Student: A lone histidine stands on a helix at this site, among charged and greasy neighbours. The target is a histidine kinase from an unclassified Rhizobium, possibly just one domain of it.

The target sequence is: MSETNEFISEVTKAAHQLQTLGQDEAHHLILRSVTEIRTMRALVGIPANSNHDAVFDLLKIATSATRQTPGDLARALLMAADMMRTLDMVIDSRAAICLTGTCQSK

The starting nanobody is: QVQLVESGGRLVQTGGSLRLSCAASGDISSIKIMGWFRQAPGKEREFVAAIWWGGPDTYYADSVAGRFTISRDNAKNTVALQMNSLKPEDTAIYYCAAIAESPSGRYYVYWGQGTQVTVSS

Backbone model:
């Protein structure tokens, strides 16, 4: 339903189309995922990690000059989707709590 | 549609410091992330550091964490890399990169021409 859920579905679908997925398309989706993950982390209130952040692995893959295998690209896409899915669940849970009036409205 | 020009690469001694600069021009509003990569002779290009264009968030490779600092000057559309405690292993051509979203919604990486850093023992 949400634009975020639609994008997560798009990334997941791309990961399952290994033999037809172009490297340029995979890199585009990974780079967009990196920006979405940052946006979602800001909404949750999670500070950005400067070291050992999985988003760093995604950036390395999406900026590589070396041709990656379809399997490598699929794993990166699935990792990105999993990260966004986890963040989306947290965002949804916090919104539901606030709607019931149990969030710290005071 | 983004052009990047690096500067500041030179010969320095082990333990020394050096500051690289990268000036961006063209579709500046399209830029989301700026960063630095490096390539030593005979090796693959590797990530060094990145900074979000719209905020203070930074990322560093393990090999440079604690020694290198990436920073941004929005007024001049520049990104800098302060490199301290330099080692011979830091010898490489350093490339500035920009990750940008085109008007069509596609994400691309733009590269500068590179600047040579040589760390002598």
């Amino acid at each position: 339903m949400s634009e975020t859920n639609e994008f997560i579905s798009e990334v997941t679908k791309a990961a399952h189309q290994l033999q037809t997925l172009g490297q340029d398309e995979a890199h585009h989706l990974i780079l967009r995922s990196v920006t979405e993950i940052r946006t979602m982390r800001a909404l949750v209130g999670i500070p950005a990690n400067s070291n050992h952040d999985a988003v760093f692995d995604l950036l390395k893959i999406a900026t590589s000059a070396t041709r990656q295998t379809p399997g490598d690209l699929a794993r990166a896409l699935l990792m990105a989707a999993d990260m966004m899915r986890t963040l989306d669940m947290v965002i949804d849970s916090r919104a539901a709590i606030c709607l019931t009036g149990t969030c710290q409205s005071k | 549609q983004v052009q990047l020009v690096e500067s500041g690469g030179r010969l320095v001694q082990t333990g020394g410091s050096l500051r690289l600069s990268c000036a961006a021009s063209g579709d500046i509003s399209s830029i989301k992330i700026m960063g630095w990569f490096r390539q030593a002779p005979g090796k693959e290009r590797e990530f060094v550091a990145a900074i979000w264009w719209g905020g203070p968030d930074t990322y560093y490779a393990d090999s440079v964490a604690g020694r290198f600092t990436i920073s941004r000057d929005n007024a001049k559309n520049t990104v800098a890399l302060q490199m301290n405690s330099l080692k011979p292993e830091d010898t490489a051509i350093y490339y500035c990169a920009a990750i940008a979203e085109s008007p069509s919604g596609r994400y691309y990486v733009y590269w500068g021409q590179g600047t040579q850093v040589t760390v002598s023992s």

How should I read what follows?

Tutor: Every structure and binding outcome here is computed by a prediction model, not measured. Numbering runs sequentially along each chain, with no antibody scheme. That histidine is the target's H28, and it faces the binder's CDR3. Each round is compared with the incumbent, the best design so far.

Student: The first round is R106Y's position and its neighbour together, R106→Y + Y107→S in CDR3. The binder's R106 forms a salt bridge with target E25 and leans on H28. Y107 lies against target H28, L31, R32 and T35, with a hydrogen bond to T35 and a backbone one to H28. What happens?

Tutor: The variant is a much poorer predicted binder, with no reliable placement on the target. A charge and a broad ring go together, so neither can be singled out.

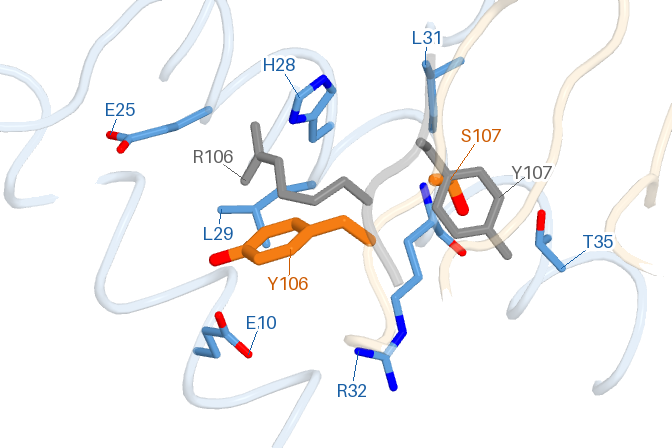
R106→Y + Y107→S near target E25, H28, L31, R32 and T35, with old side chains gray, new ones orange and target residues blue. In every panel, a dashed line is a polar contact in that particular model; the text counts only contacts that most of the models share.

Student: What about Y107→R alone, at that same stretch of helix?

Tutor: That gives a far poorer predicted binder, again without a convincing pose. Arginine is long, but probably cannot imitate a flat ring, and it brings positive charge near target R32.

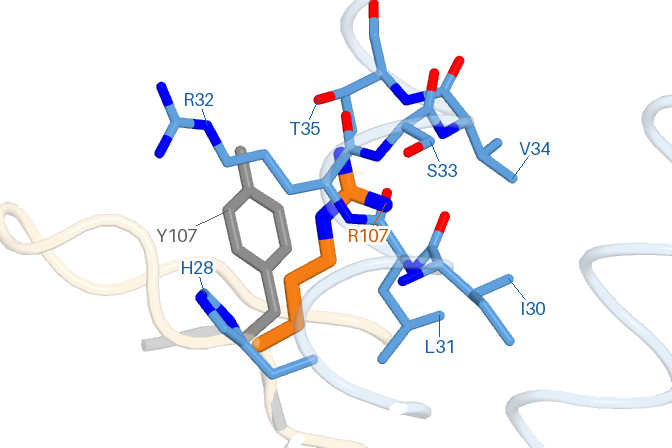
Y107→R laid onto the earlier design's pose, beside target H28, L31, R32 and T35.

Student: In CDR2, the binder's G54 only grazes target R38. How does G54→T fare?

Tutor: It is a better predicted binder and becomes the incumbent. T54 makes a backbone hydrogen bond with R38. Elsewhere, binder R106 gains a hydrogen bond to H28, while binder D57 leaves target A48. Replacing flexible glycine may steady the loop against R38.

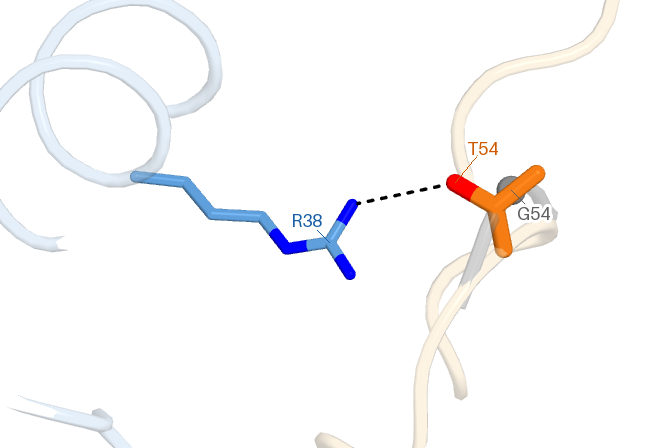
G54→T beside target R38.

Student: The binder's Y59, also in CDR2, now rests on target V55 and L59. And Y59→V?

Tutor: The result is a poorer predicted binder. The valine touches target F56 instead, and the binder's framework F47 loses target K60. Valine is hydrophobic but probably too short to cover the patch that tyrosine reaches.

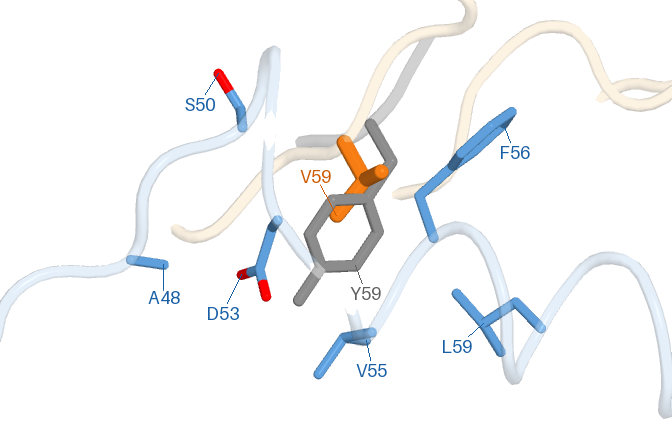
Y59→V near target V55, F56 and L59.

Student: Take T58→S + R106→P. In CDR2, T58 just brushes target S50, while R106 engages E25 and H28.

Tutor: This pair makes a much poorer predicted binder. S58 has no lasting contact, and binder Y59 slips off V55 and L59. P106 still touches H28, but the salt bridge and hydrogen bond are gone. Their loss is a plausible cause, though the changes are not separated.

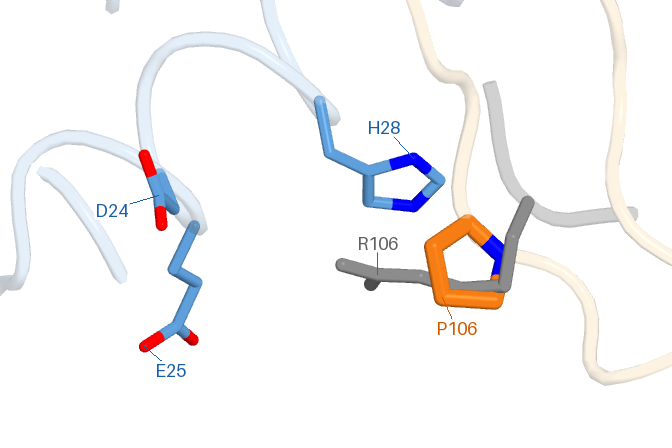
R106→P near target D24, E25 and H28.

Student: What does P56→N do? That CDR2 proline has no regular contact with the target.

Tutor: Predicted binding is about the same, and the incumbent stays. Asparagine finds no partner either, which suggests this side chain matters little to the interface.

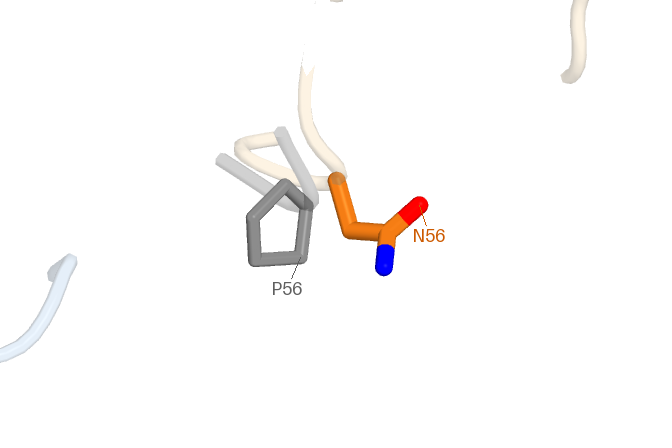
P56→N, with no target residue close enough to draw.

Student: Suppose Y107→D puts an acid where the ring meets H28, L31, R32 and T35?

Tutor: A far poorer predicted binder results, and it has no dependable pose. Aspartate might seem a partner for R32, but it is short and offers little surface to greasy L31.

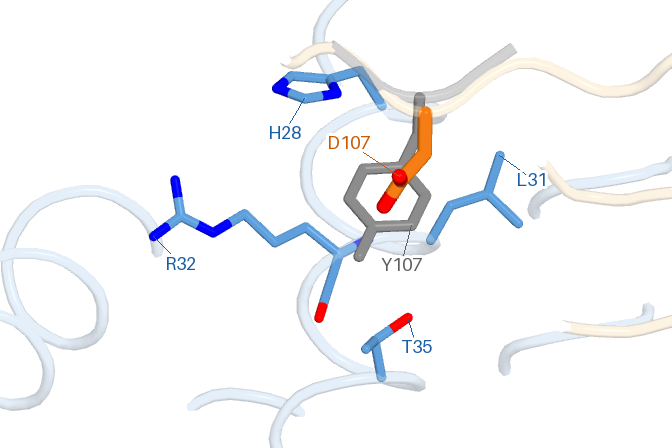
Y107→D beside target H28, L31, R32 and T35.

Student: And Y107→Q, a neutral side chain against those same residues?

Tutor: It too is a much poorer predicted binder that cannot be placed with confidence. Unwanted charge therefore cannot be the whole explanation, and the missing ring looks like the common factor.

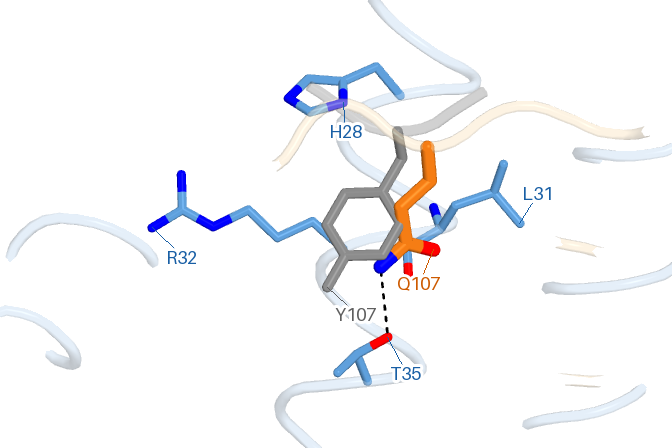
Y107→Q beside target H28, L31, R32 and T35.

Student: How about R106→N by itself, replacing the partner of target E25 and H28?

Tutor: The design becomes a far poorer predicted binder, with no trustworthy pose. Asparagine lacks both the reach and the positive charge, so the pairing with E25 probably matters in its own right.

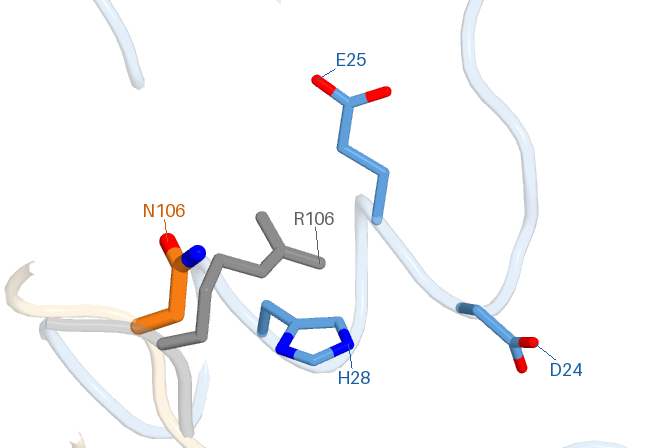
R106→N near target D24, E25 and H28.

Student: The binder's W52 in CDR2 sits against target V34, T35 and R38. What comes of W52→F?

Tutor: It is neither a better nor a poorer predicted binder, and is not kept. F52 holds only R38, while binder D57 picks up target A48 and binder Y59 picks up target D53. Those shifts may offset the smaller ring.

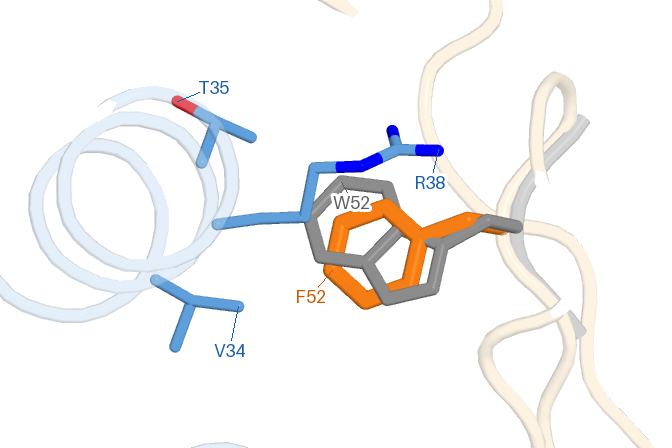
W52→F against target V34, T35 and R38.

Student: Now I33→L + W52→F. Besides that tryptophan, it replaces a CDR1 isoleucine that skims target V34 and L59.

Tutor: Together they yield a poorer predicted binder. L33 settles on L59 and F52 touches T35 and R38, but binder Y59 loses L59 and F47 loses K60. Since W52→F alone made little difference, the leucine or the combination is the suspect, perhaps by displacing Y59.

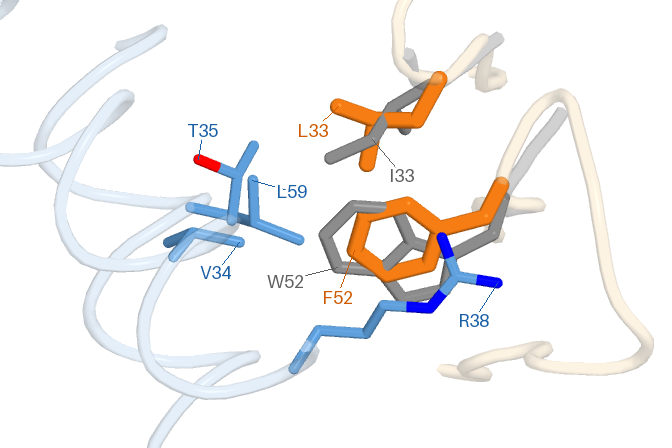
I33→L + W52→F near target V34, T35, R38 and L59.

Student: What of Y107→E, a longer acid in place of the ring on H28, L31, R32 and T35?

Tutor: Here is another much poorer predicted binder. E107 keeps both the backbone bond to H28 and a hydrogen bond to T35, and still touches L31. It loses the packing on H28, R32 and T35, so hydrogen bonds alone seem insufficient.

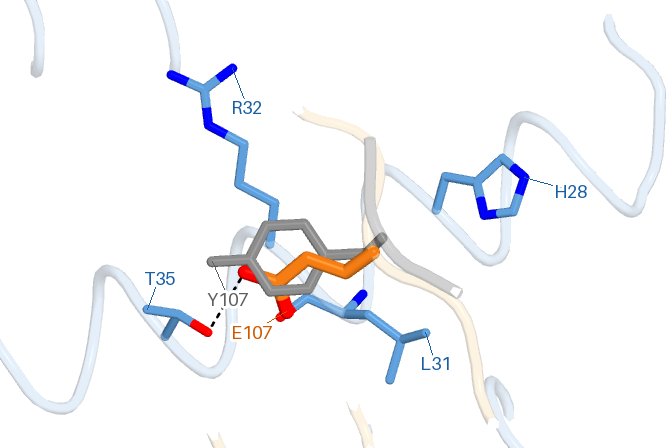
Y107→E beside target H28, L31, R32 and T35.

Student: Consider D57→E + Y108→S. In CDR2, D57 forms a salt bridge with target R38, while Y108 in CDR3 makes no sustained contact.

Tutor: The pair is a better predicted binder and takes over as incumbent, with T54 retained. E57 keeps the salt bridge, S108 stays clear of the target, and R106 loses its hydrogen bond to H28. The contacts don't explain the gain, and neither change can claim it alone.

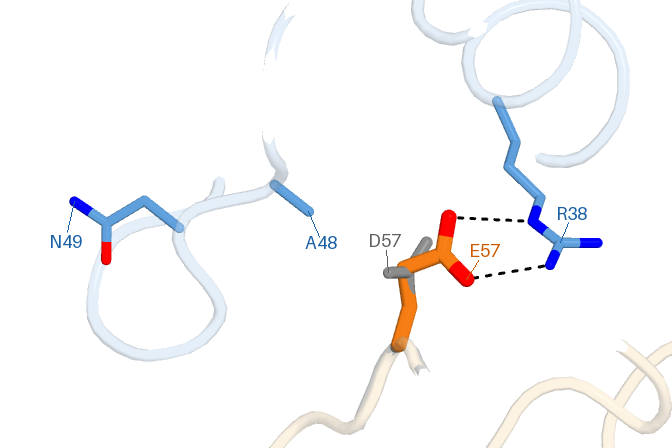
D57→E near target R38, A48 and N49.

Student: Then E57→D + Y59→R? The binder's E57 pairs with R38, and Y59 now covers target S50, V55, F56 and L59.

Tutor: That is a far poorer predicted binder, lacking a credible pose. Aspartate served at position 57 in earlier designs, so suspicion falls on the arginine, a charge set against a largely hydrophobic patch.

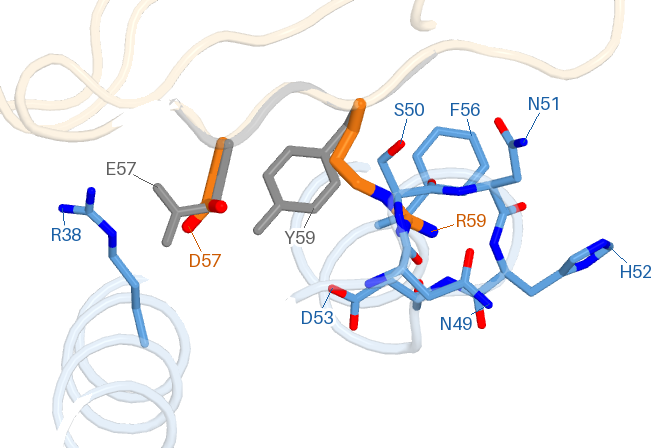
E57→D + Y59→R laid onto the earlier design's pose, near target R38, S50, D53 and F56.

Student: How does T58→S + Y107→V turn out? T58 lightly touches S50, and Y107 still spans H28, L31, R32 and T35.

Tutor: It comes out a much poorer predicted binder. S58 brushes S50 as before. V107 keeps the backbone bond and touches L31 and R32, but loses T35 and the packing on H28. Binder E101 gains a hydrogen bond to T35, evidently without compensating. Valine's small size is the likelier cause, though it is not isolated.

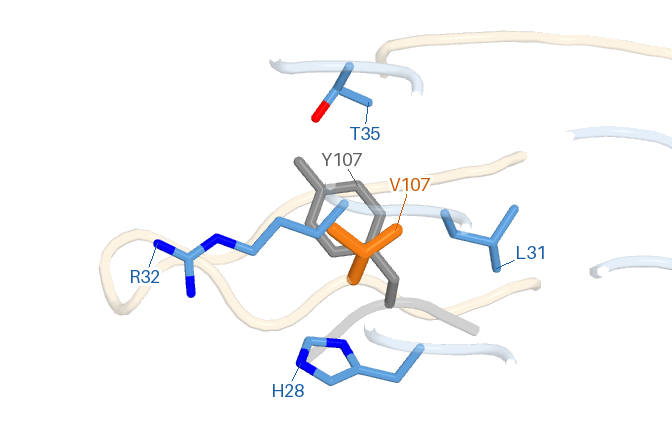
Y107→V beside target H28, L31, R32 and T35.

Student: What follows from T54→V + R106→G? T54 has its backbone bond with R38, and R106 meets E25 and H28.

Tutor: No firm pose emerges for what is a far poorer predicted binder. Losing the arginine could account for that, given R106→N, so this says little about valine at position 54.

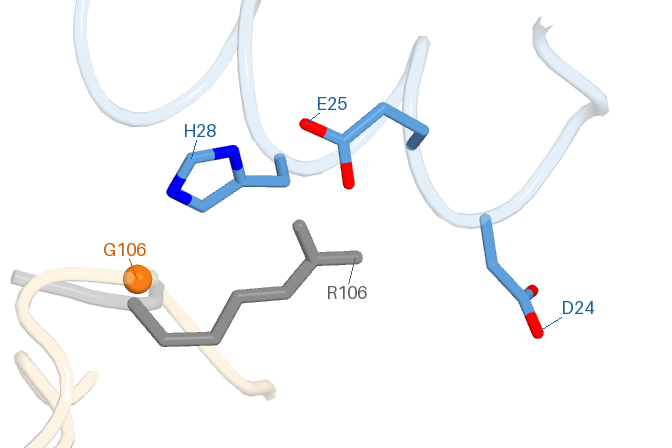
R106→G near target D24, E25 and H28.

Student: And T54→D alone, at that backbone contact with R38?

Tutor: As a predicted binder it is level with the incumbent, which stays. D54 trades the backbone bond for a salt bridge with R38. Binder E57 already pairs with that arginine, so another acid may add little.

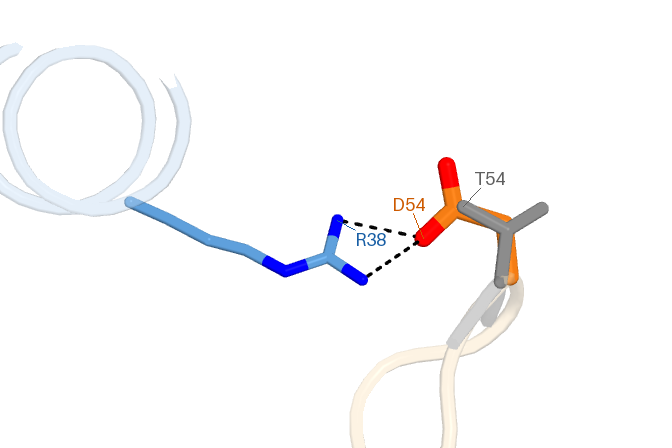
T54→D beside target R38.

Student: What does Y107→S do unaccompanied, where the tyrosine covers H28, L31, R32 and T35?

Tutor: Once more we get a much poorer predicted binder. S107 retains just the backbone bond to H28 and contact with L31. Serine's hydroxyl apparently cannot stand in for tyrosine's without the ring that carries it.

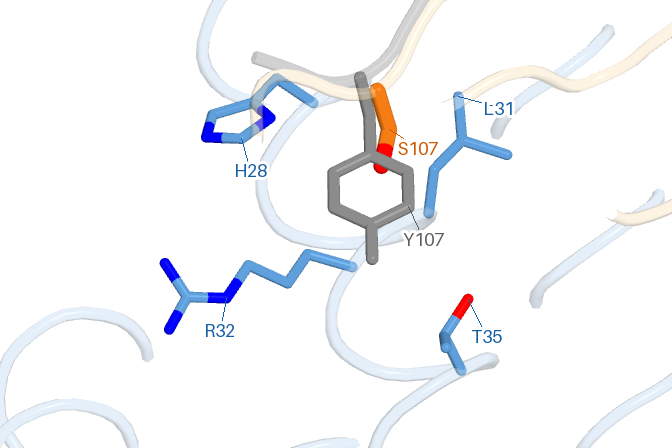
Y107→S beside target H28, L31, R32 and T35.

Student: What about W52→F + I99→F? W52 lies on V34, T35 and R38, and I99 in CDR3 touches target L31.

Tutor: The combination is a far poorer predicted binder, with no secure placement. W52→F was tolerated in an earlier incumbent, which points to the bulkier F99 crowding L31, though that change is never tried alone.

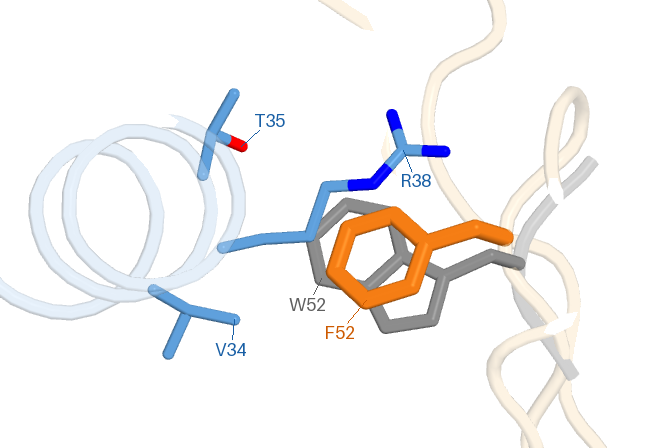
W52→F near target V34, T35 and R38.

Student: Which design is best overall?

Tutor: The one carrying G54→T + D57→E + Y108→S. It is a much better predicted binder than the start, although its modelled interface is only moderately confident.

Its sequence is: QVQLVESGGRLVQTGGSLRLSCAASGDISSIKIMGWFRQAPGKEREFVAAIWWTGPETYYADSVAGRFTISRDNAKNTVALQMNSLKPEDTAIYYCAAIAESPSGRYSVYWGQGTQVTVSS

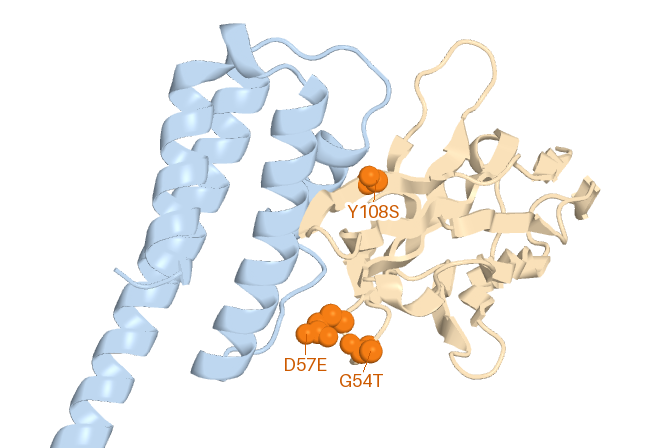
The whole final complex, with the target pale blue, the binder pale orange and side chains that differ from the start as orange spheres.

Student: So what does this target want from a binder?

Tutor: The predictions favor tyrosine at binder position 107, spread across target H28, L31, R32 and T35, with arginine at 106 reaching E25. Around target R38 they favor an aromatic ring at 52, threonine or aspartate at 54, and an acid at 57, where glutamate did best in company with serine at 108. They also favor tyrosine at 59 over the hydrophobic V55, F56 and L59. The framework's F37, E44 and F47 contact the target too, but go untested.

The predictions argue most strongly against replacing Y107 or R106, since every variant that does so fares far worse. Shrinking Y59 also looks costly. With less certainty, because they come only in pairs, avoid a positive charge at 59, leucine at 33 and extra bulk at 99.